Minibinder variants against RNA 2',3'-cyclic phosphodiesterase

The target was the RNA 2',3'-cyclic phosphodiesterase from unclassified Elusimicrobiota.

Target sequence: MRLFVASFFEPGFEDRLKDIAGYARANAGIGTVKWVEPRNFHLTYAFLGEVPQTKAAVKGMEAGLEGLKSFRISTGSFGVFPSSRHPSVLWAGIAEGAGDLRQLAGKLAEGLTGAGLVFENRFEPHVTIGRVKRRLPDNFIRRASDFSLAKKAVSSLCSVELVESVLTPEGPAYRQIYSKKLLPYEKS

Starting binder sequence: KKPTQKFLDDLEDIRLELLEEFYQDYGGAPKEKYKEGLKKFEKELKKNQKKILKMLGYTPKDLE

In silico complex, binder last:
């Protein structure tokens, strides 16, 4: 099973991501990008790769996320991997809550490693909105970034999901296997 | 048997997804680790291409 660990978004935050993706789509040219379906927008903490069973991943998530509280996130910039000269992945960034996400990813990685999983422990907060197939228009990244930064959407990050990426004749499909809810934010 | 354009596009979409995983995990890694990641990416890409071809009854020659 190909597994990854990610969070999905509340409707309001998802709607802003849809607006950012819609702007990008209107400016990218036909056939240049494979756009992510809005319901599939997510923030990936770890790619676990090929894993024979889900039990170790679930155990690692429960251990790593134990006692963690929900926190506020906001939309940020728009960017690309690996670089503007060789764009492959188009993403929406996170501004507020990026530090909390890195902390969460670190604790999650500790739990998953403690459960015996072996994977690359690198994390950059981003939400993939499309994957580039052909050359993008000049100034596309700058224009999309200006649009993304023009409005800020805010939400709470409340859960973390274990997701299977299933290879199908229709392409990759996502199946949520397990969800761990973070504790409500509370005043001390 | 000739694959459809949709099937070829779906193969490309899988490659793009695996490439994203590669850049997230290895994009800023030291040279040796980056090379290791490339080998993992290439292996996963070949494995997934073979699965899809077999699932739909295509051979590698059908894509040439």
């Amino acid at each position: 099973m190909r597994l990854f660990v990610a969070s999905f978004f509340e409707p309001g935050f998802e709607d802003r991501l849809k607006d950012i993706a819609g702007y990008a789509r209107a400016n990218a040219g036909i056939g240049t990008v494979k756009w992510v379906e809005p319901r599939n927008f997510h923030l990936t903490y770890a790619f676990l790769g090929e894993v024979p069973q889900t039990k170790a991943a679930v155990k690692g998530m429960e251990a790593g996320l134990e006692g963690l509280k929900s926190f506020r996130i906001s939309t940020g910039s728009f960017g690309v991997f690996p670089s503007s000269r060789h764009p492959s992945v188009l993403w929406a960034g996170i501004a507020e809550g990026a530090g909390d996400l890195r902390q969460l990813a670190g604790k999650l990685a500790e739990g998953l490693t403690g459960a015996g999983l072996v994977f690359e422990n690198r994390f950059e907060p981003h939400v993939t909105i499309g994957r580039v197939k052909r050359r993008l228009p000049d100034n596309f990244i700058r224009r999309a970034s200006d649009f993304s930064l023009a409005k800020k959407a805010v939400s709470s990050l409340c859960s973390v999901e274990l997701v299977e990426s299933v290879l199908t004749p229709e392409g990759p499909a996502y199946r949520q296997i397990y969800s761990k809810k973070l504790l409500p934010y509370e005043k001390s | 048997k000739k694959p459809t354009q949709k099937f070829l596009d779906d193969l490309e979409d899988i490659r793009l997804e695996l490439l994203e995983e590669f850049y997230q995990d290895y994009g800023g890694a030291p040279k040796e680790k980056y090379k290791e990641g490339l080998k993992k990416f290439e292996k996963e890409l070949k494995k997934n291409q073979k699965k899809i071809l077999k699932m739909l009854g295509y051979t590698p020659k059908d894509l040439e």

All structures and binding outcomes here came from predictions of the complex, and none was measured.

The first round made the replacement L56→H in the binder's second helix, and computed binding went up. Leucine had rested against the target's loop residue P169, whereas histidine only grazed it. Elsewhere, binder D13 and L16 gained contacts with target P172 and K34 respectively, while binder E17 and E20 lost hydrogen bonding to target Y174 and H126. These mixed changes did not clearly explain the gain. The variant became the parent sequence, the best design so far and the basis for further replacements.

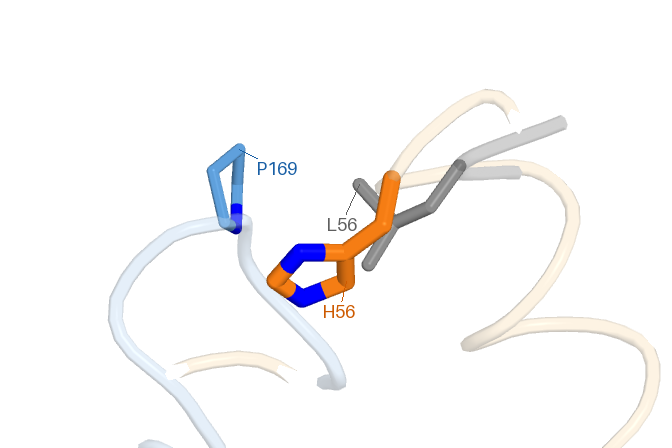
L56→H beside target P169, with the old side chain in gray, the new one in orange and the target in blue. In every panel, a dashed line is a polar contact in that particular model; a bond that most other predictions lack is treated as absent in the text.

Round 2 tried E17→D in the binder's first helix, and predicted affinity decreased. Glutamate had lain against target R131 and P172. Aspartate, with the same charge but one carbon fewer, formed a salt bridge with R131 and gave up that packing, while binder N48 and K51 lost contact with target L167. Reach therefore seemed to matter here as well as charge, and E17 was kept.

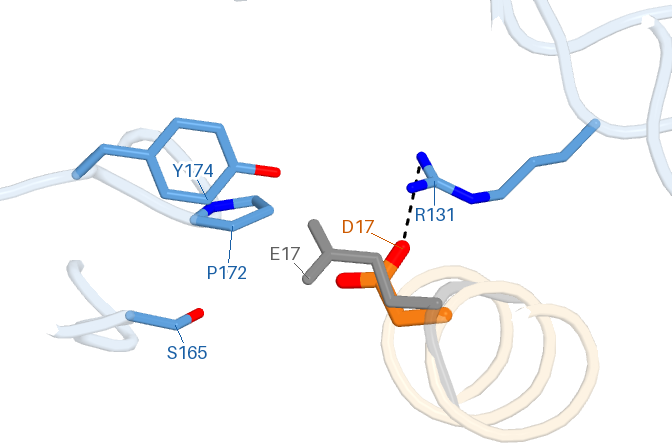
E17→D with target R131, S165, P172 and Y174.

In round 3, Q24→F in the first helix was favored by the calculation. Glutamine had touched target F47 and H126 and hydrogen-bonded to the latter. Phenylalanine gave up that bond but packed against F47, R122, F123 and H126, keeping a backbone hydrogen bond to R122. Binder E20 also regained its hydrogen bond to H126. A large nonpolar ring probably suited this aromatic patch better than an amide did, and F24 joined the parent sequence.

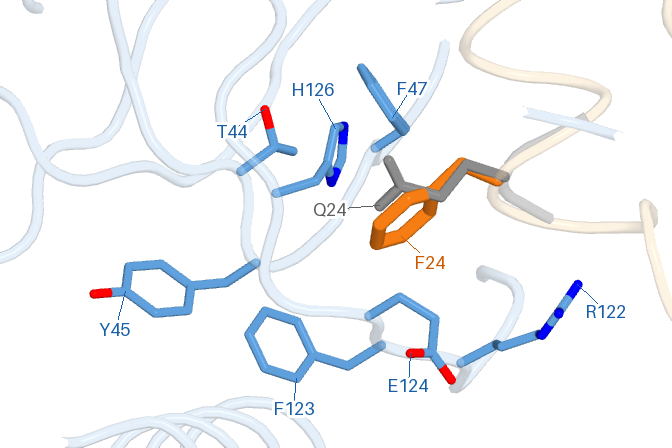
Q24→F among target F47, R122, F123 and H126.

Round 4 combined I14→A/E21→Q/M55→E, and computed binding went down. In the first helix, alanine lost isoleucine's light contact with target R2 and L167, and Q21 stayed against target F47 but reduced a salt bridge with R2 to a hydrogen bond. In the second helix, methionine had covered target L167, T168 and P169, whereas glutamate found no lasting partner. Lost packing or lost charge pairing could each have contributed, and none of the three was kept.

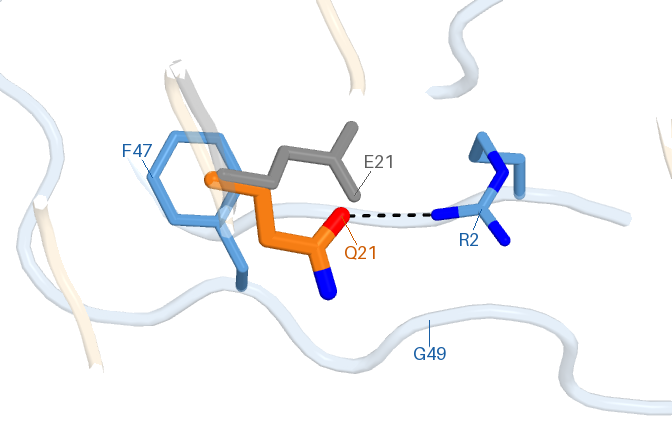
E21→Q with target R2, F47 and G49.

With K6→M/E12→D/E20→G, all in the first helix, predicted affinity decreased in round 5. M6 touched target P169 in place of lysine's hydrogen bond to the backbone of target E170, and the shorter D12 lost a salt bridge with target K133. Binder E20 had packed against target V89 and T128, hydrogen-bonded to H126 and T128, and paired with R131. Glycine only brushed V89 and R131. Losing that network was a plausible cause, though this round did not isolate it.

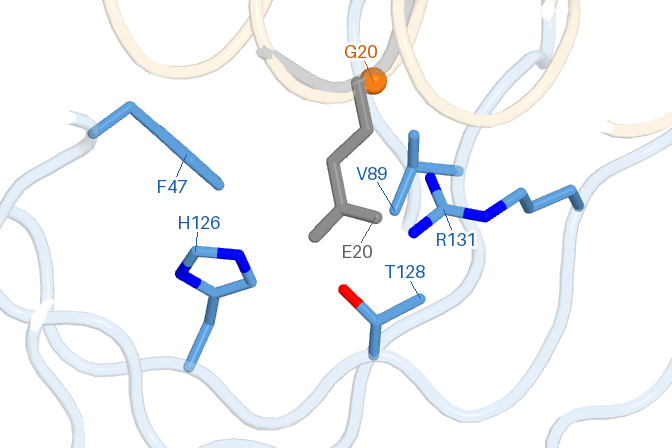
E20→G with target V89, H126, T128 and R131.

Round 6 tested D25→N in the first helix, and computed binding was essentially unchanged. Both side chains lay against target E120, and a salt bridge appeared between binder E44 and target R2. Removing a negative charge beside the target's glutamate brought no evident benefit, so the parent sequence kept D25.

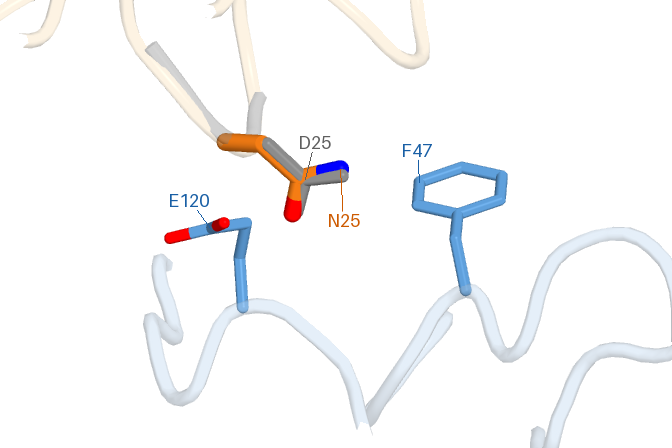
D25→N near target F47 and E120.

The round 7 set, E20→D/F24→Q/M55→K, was strongly disfavored by the calculation. D20 still hydrogen-bonded to target H126 and T128 but no longer reached V89 or R131. Q24 bonded to the backbone of target T44 and stayed against F47 and H126, yet lacked the ring's packing against R122 and F123. K55 let go of the target's L167 to P169 stretch. Undoing the gain of round 3 probably accounted for part of the drop, and the set was discarded.

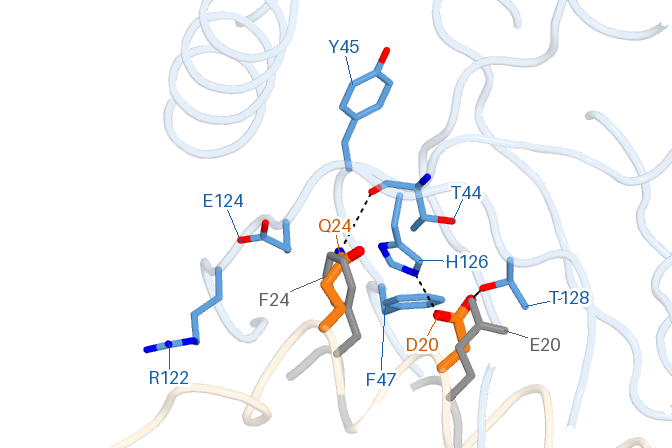
F24→Q and E20→D with target T44, F47, R122, H126 and T128.

Round 8 made E20→K alone, and predicted affinity decreased sharply. Of glutamate's contacts, lysine retained only a hydrogen bond to target T128. The binder also shifted on the target, with its K6, E12 and E17 coming away from target E170, K133 and R131 respectively. A positive charge where an acid had paired with R131 probably turned attraction into repulsion. E20 stayed.

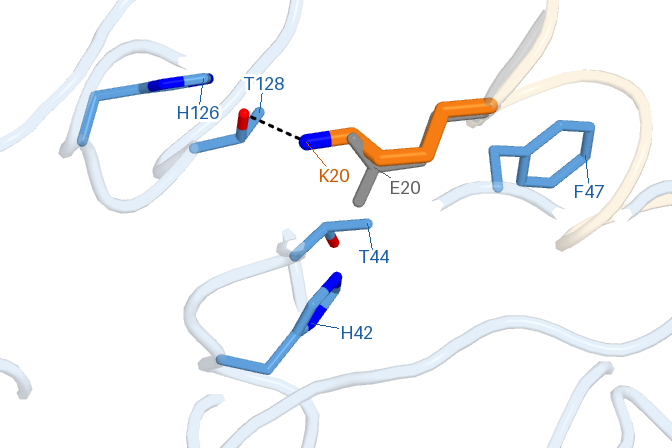
E20→K with target H42, T44, F47, H126 and T128, the old binder overlaid on the new pose.

In round 9, D25→M left predicted affinity about level with the parent sequence. Methionine kept the contact with target E120 and also reached F47. The added nonpolar contact brought no clear advantage, suggesting a tolerant position, and the replacement was not carried forward.

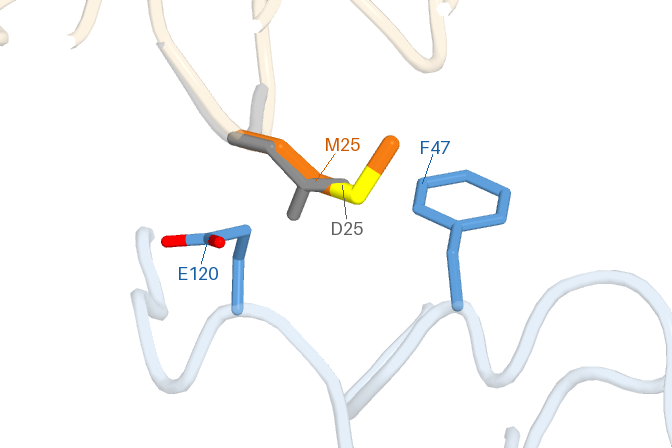
D25→M near target F47 and E120.

Round 10 introduced D10→A/Y23→D/D25→K along the first helix, and computed binding went down by a large margin. Tyrosine had packed against target P82 and S88, while aspartate offered only a hydrogen bond to S88. A10 settled against target E170 where aspartate had skimmed the same loop, and K25 touched target F47 as well as E120. Since position 25 had tolerated other residues, loss of the tyrosine ring was a reasonable but unproven explanation. The parent sequence stood.

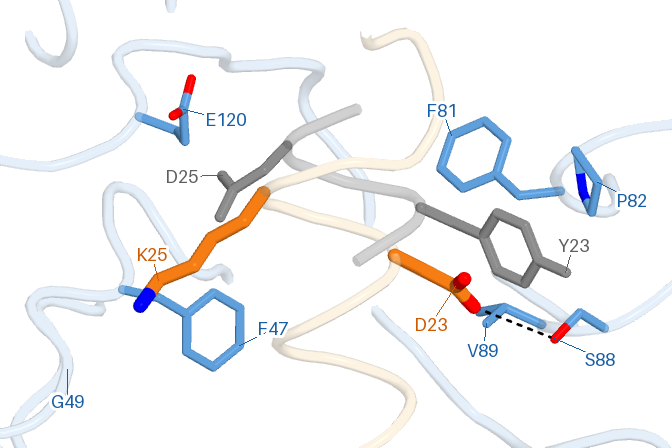
Y23→D and D25→K with target F47, P82, S88 and E120.

The calculation heavily disfavored E20→P in round 11. Proline touched target V89 and R131 but made none of glutamate's hydrogen bonds or its salt bridge. It also lacks the backbone NH that a helix needs. Helix strain may have added to the cost, since the glycine variant in round 5 lost the same polar contacts and fell less far, albeit with other replacements present. E20 was again retained.

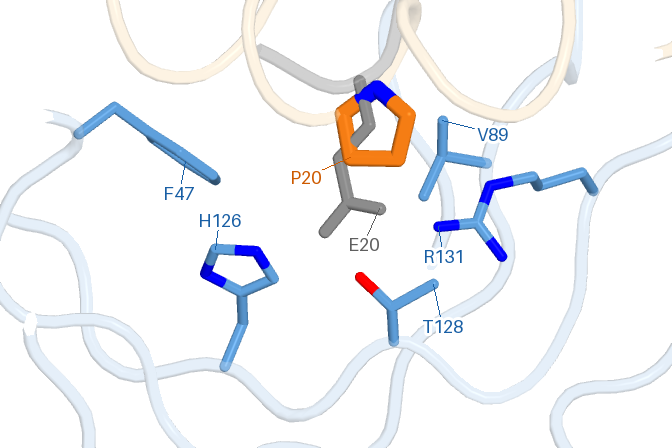
E20→P with target V89, H126, T128 and R131.

Round 12 combined D10→A/L19→N/M55→L, and predicted affinity increased. In the first helix, N19 hydrogen-bonded to target S88, which leucine had hardly reached, while A10 made only glancing contact with target P169 to G171. L55 preserved methionine's packing against target L167 and T168, though not P169. Binder K6 also gained a salt bridge with target E170, and binder E17 a hydrogen bond with target S165. A polar partner for the S88 hydroxyl may have helped, but no single replacement could be credited. All three entered the parent sequence.

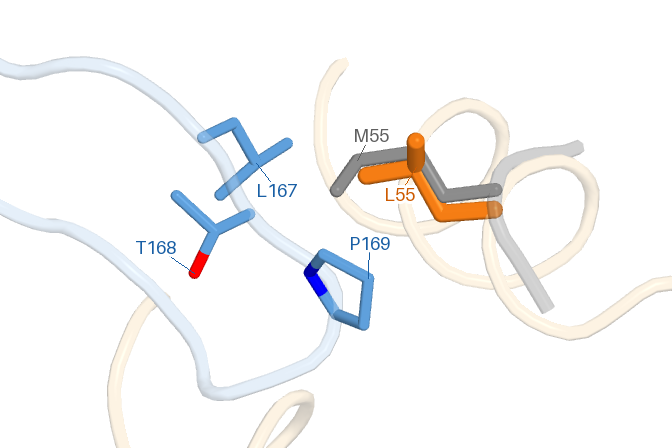
M55→L beside target L167, T168 and P169.

After E21→I in round 13, computed binding went down steeply. Isoleucine still lay against target F47 but could not replace the salt bridge with target R2. Nearby, binder E20 lost its hydrogen bond to target H126, and binder F24 lost contact with target F123. The acid appeared both to pair with R2 and to help seat this part of the helix, and it was kept.

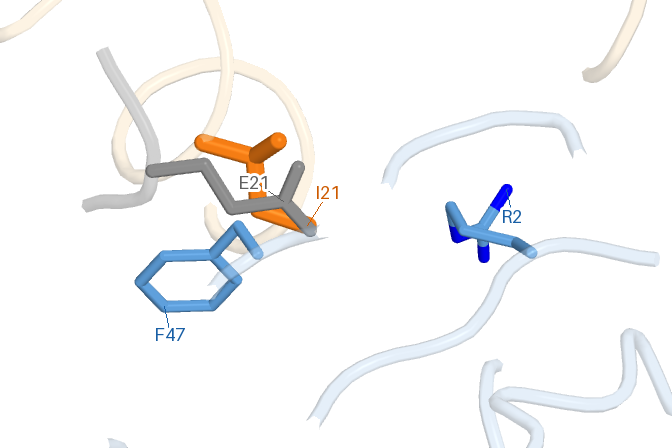
E21→I with target R2 and F47.

Round 14 placed N48→E in the second helix, with little change in predicted affinity. Asparagine had rested on target L167, whereas glutamate lay against target R2 and close to the like charge of target E50. Salt bridges appeared between binder E17 and target R131 and between binder E44 and target R2. Gains and losses may have canceled, and N48 remained.

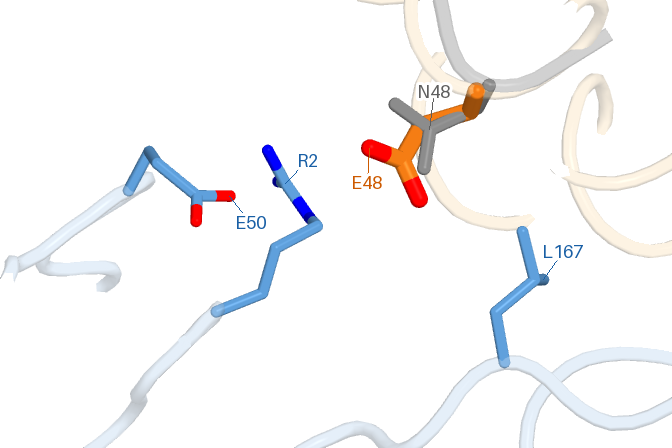
N48→E with target R2, E50 and L167.

The calculation was largely indifferent to K47→T, also in the second helix, in round 15. Lysine had formed a salt bridge with target E50, and threonine made no persistent contact. Binder E44 also ceased to sit close to E50, so either the bridge was worth little or reduced repulsion offset its loss. The parent sequence kept K47.

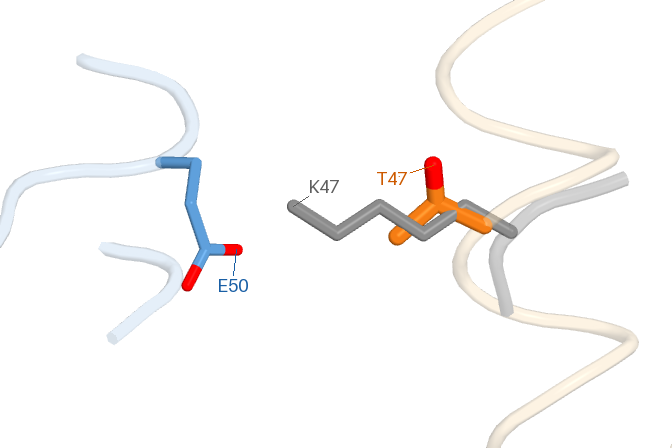
K47→T near target E50.

Round 16 tried E12→K/L16→G/L55→S, and predicted affinity decreased greatly. Binder L16, in the first helix, had packed against target K34, R131 and K133, whose long side chains offer nonpolar surface below their charged tips. Glycine made only a backbone hydrogen bond to R131. K12 scarcely met the like-charged K133, which glutamate had lain against, and S55 traded packing on target L167 and T168 for a faint touch on P169. Lost packing and a more flexible helix were plausible causes, but the replacements could not be separated. None was kept.

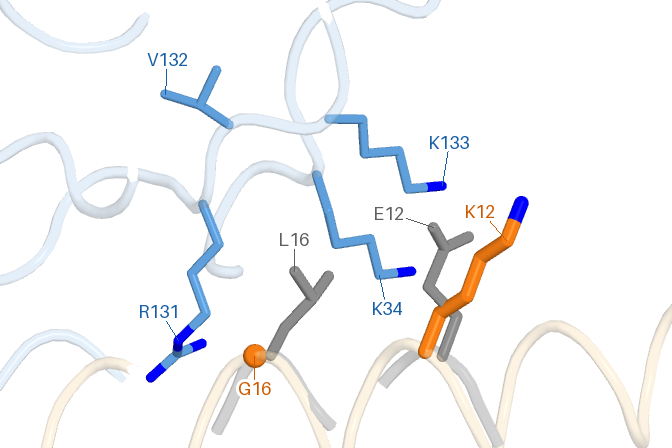
L16→G and E12→K with target K34, R131, V132 and K133.

Round 17 repeated D25→N on the newer parent sequence, and computed binding held about steady. Asparagine again lay against target E120 as aspartate had. A new salt bridge from binder K40 to E120 brought no evident gain, and D25 remained.

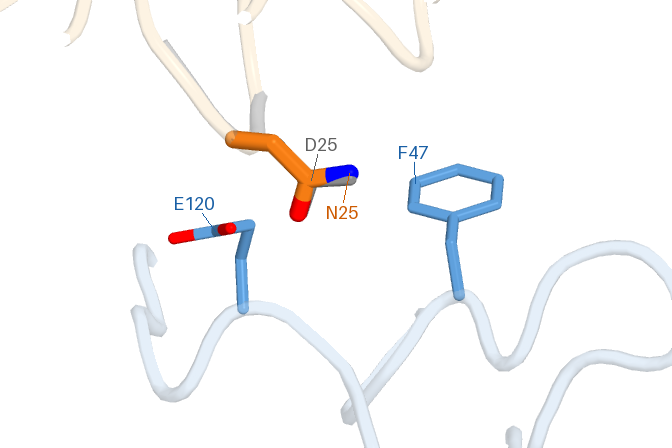
D25→N beside target F47 and E120.

The best design overall came from round 12 and carried D10→A/L19→N/Q24→F/M55→L/L56→H. Its predicted affinity was far higher than that of the starting binder, and its interface was modelled with confidence.

Final binder sequence: KKPTQKFLDALEDIRLELNEEFYFDYGGAPKEKYKEGLKKFEKELKKNQKKILKLHGYTPKDLE

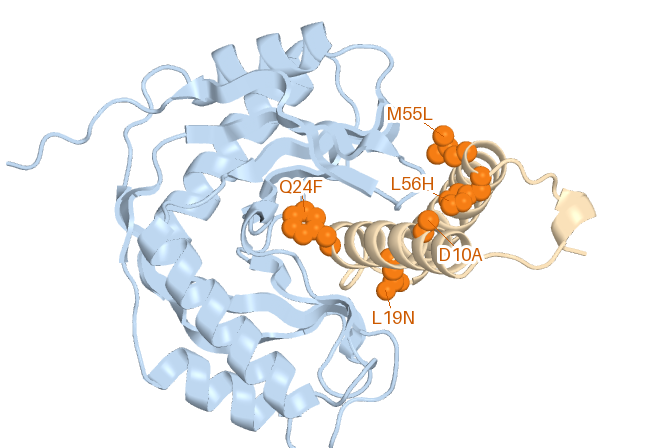
The whole final complex, with the target in pale blue, the binder in pale orange and the side chains that differ from the start as orange spheres.

The predictions favored an interface carried mainly by the binder's first helix. The clearest preferences were glutamate at 20 for target H126, T128 and R131, glutamate at 21 for target R2, glutamate over aspartate at 17, and phenylalanine at 24 against target F47, F123 and H126. In the second helix, histidine was favored over leucine at 56, and in the final model it hydrogen-bonded to the backbone of target P169. Less certain evidence, from combined replacements, pointed to leucine at 16, a hydrogen-bonding side chain at 19 for target S88, an aromatic ring at 23 against target P82, and a nonpolar residue at 55 against target L167.

Binder positions 25, 47 and 48 tolerated the single replacements tried there. The calculation disfavored lysine or proline at 20 and a nonpolar isoleucine at 21, along with combinations that shortened E20, removed the bulky side chain at 16 or 23, or put a charged or small polar residue at 55.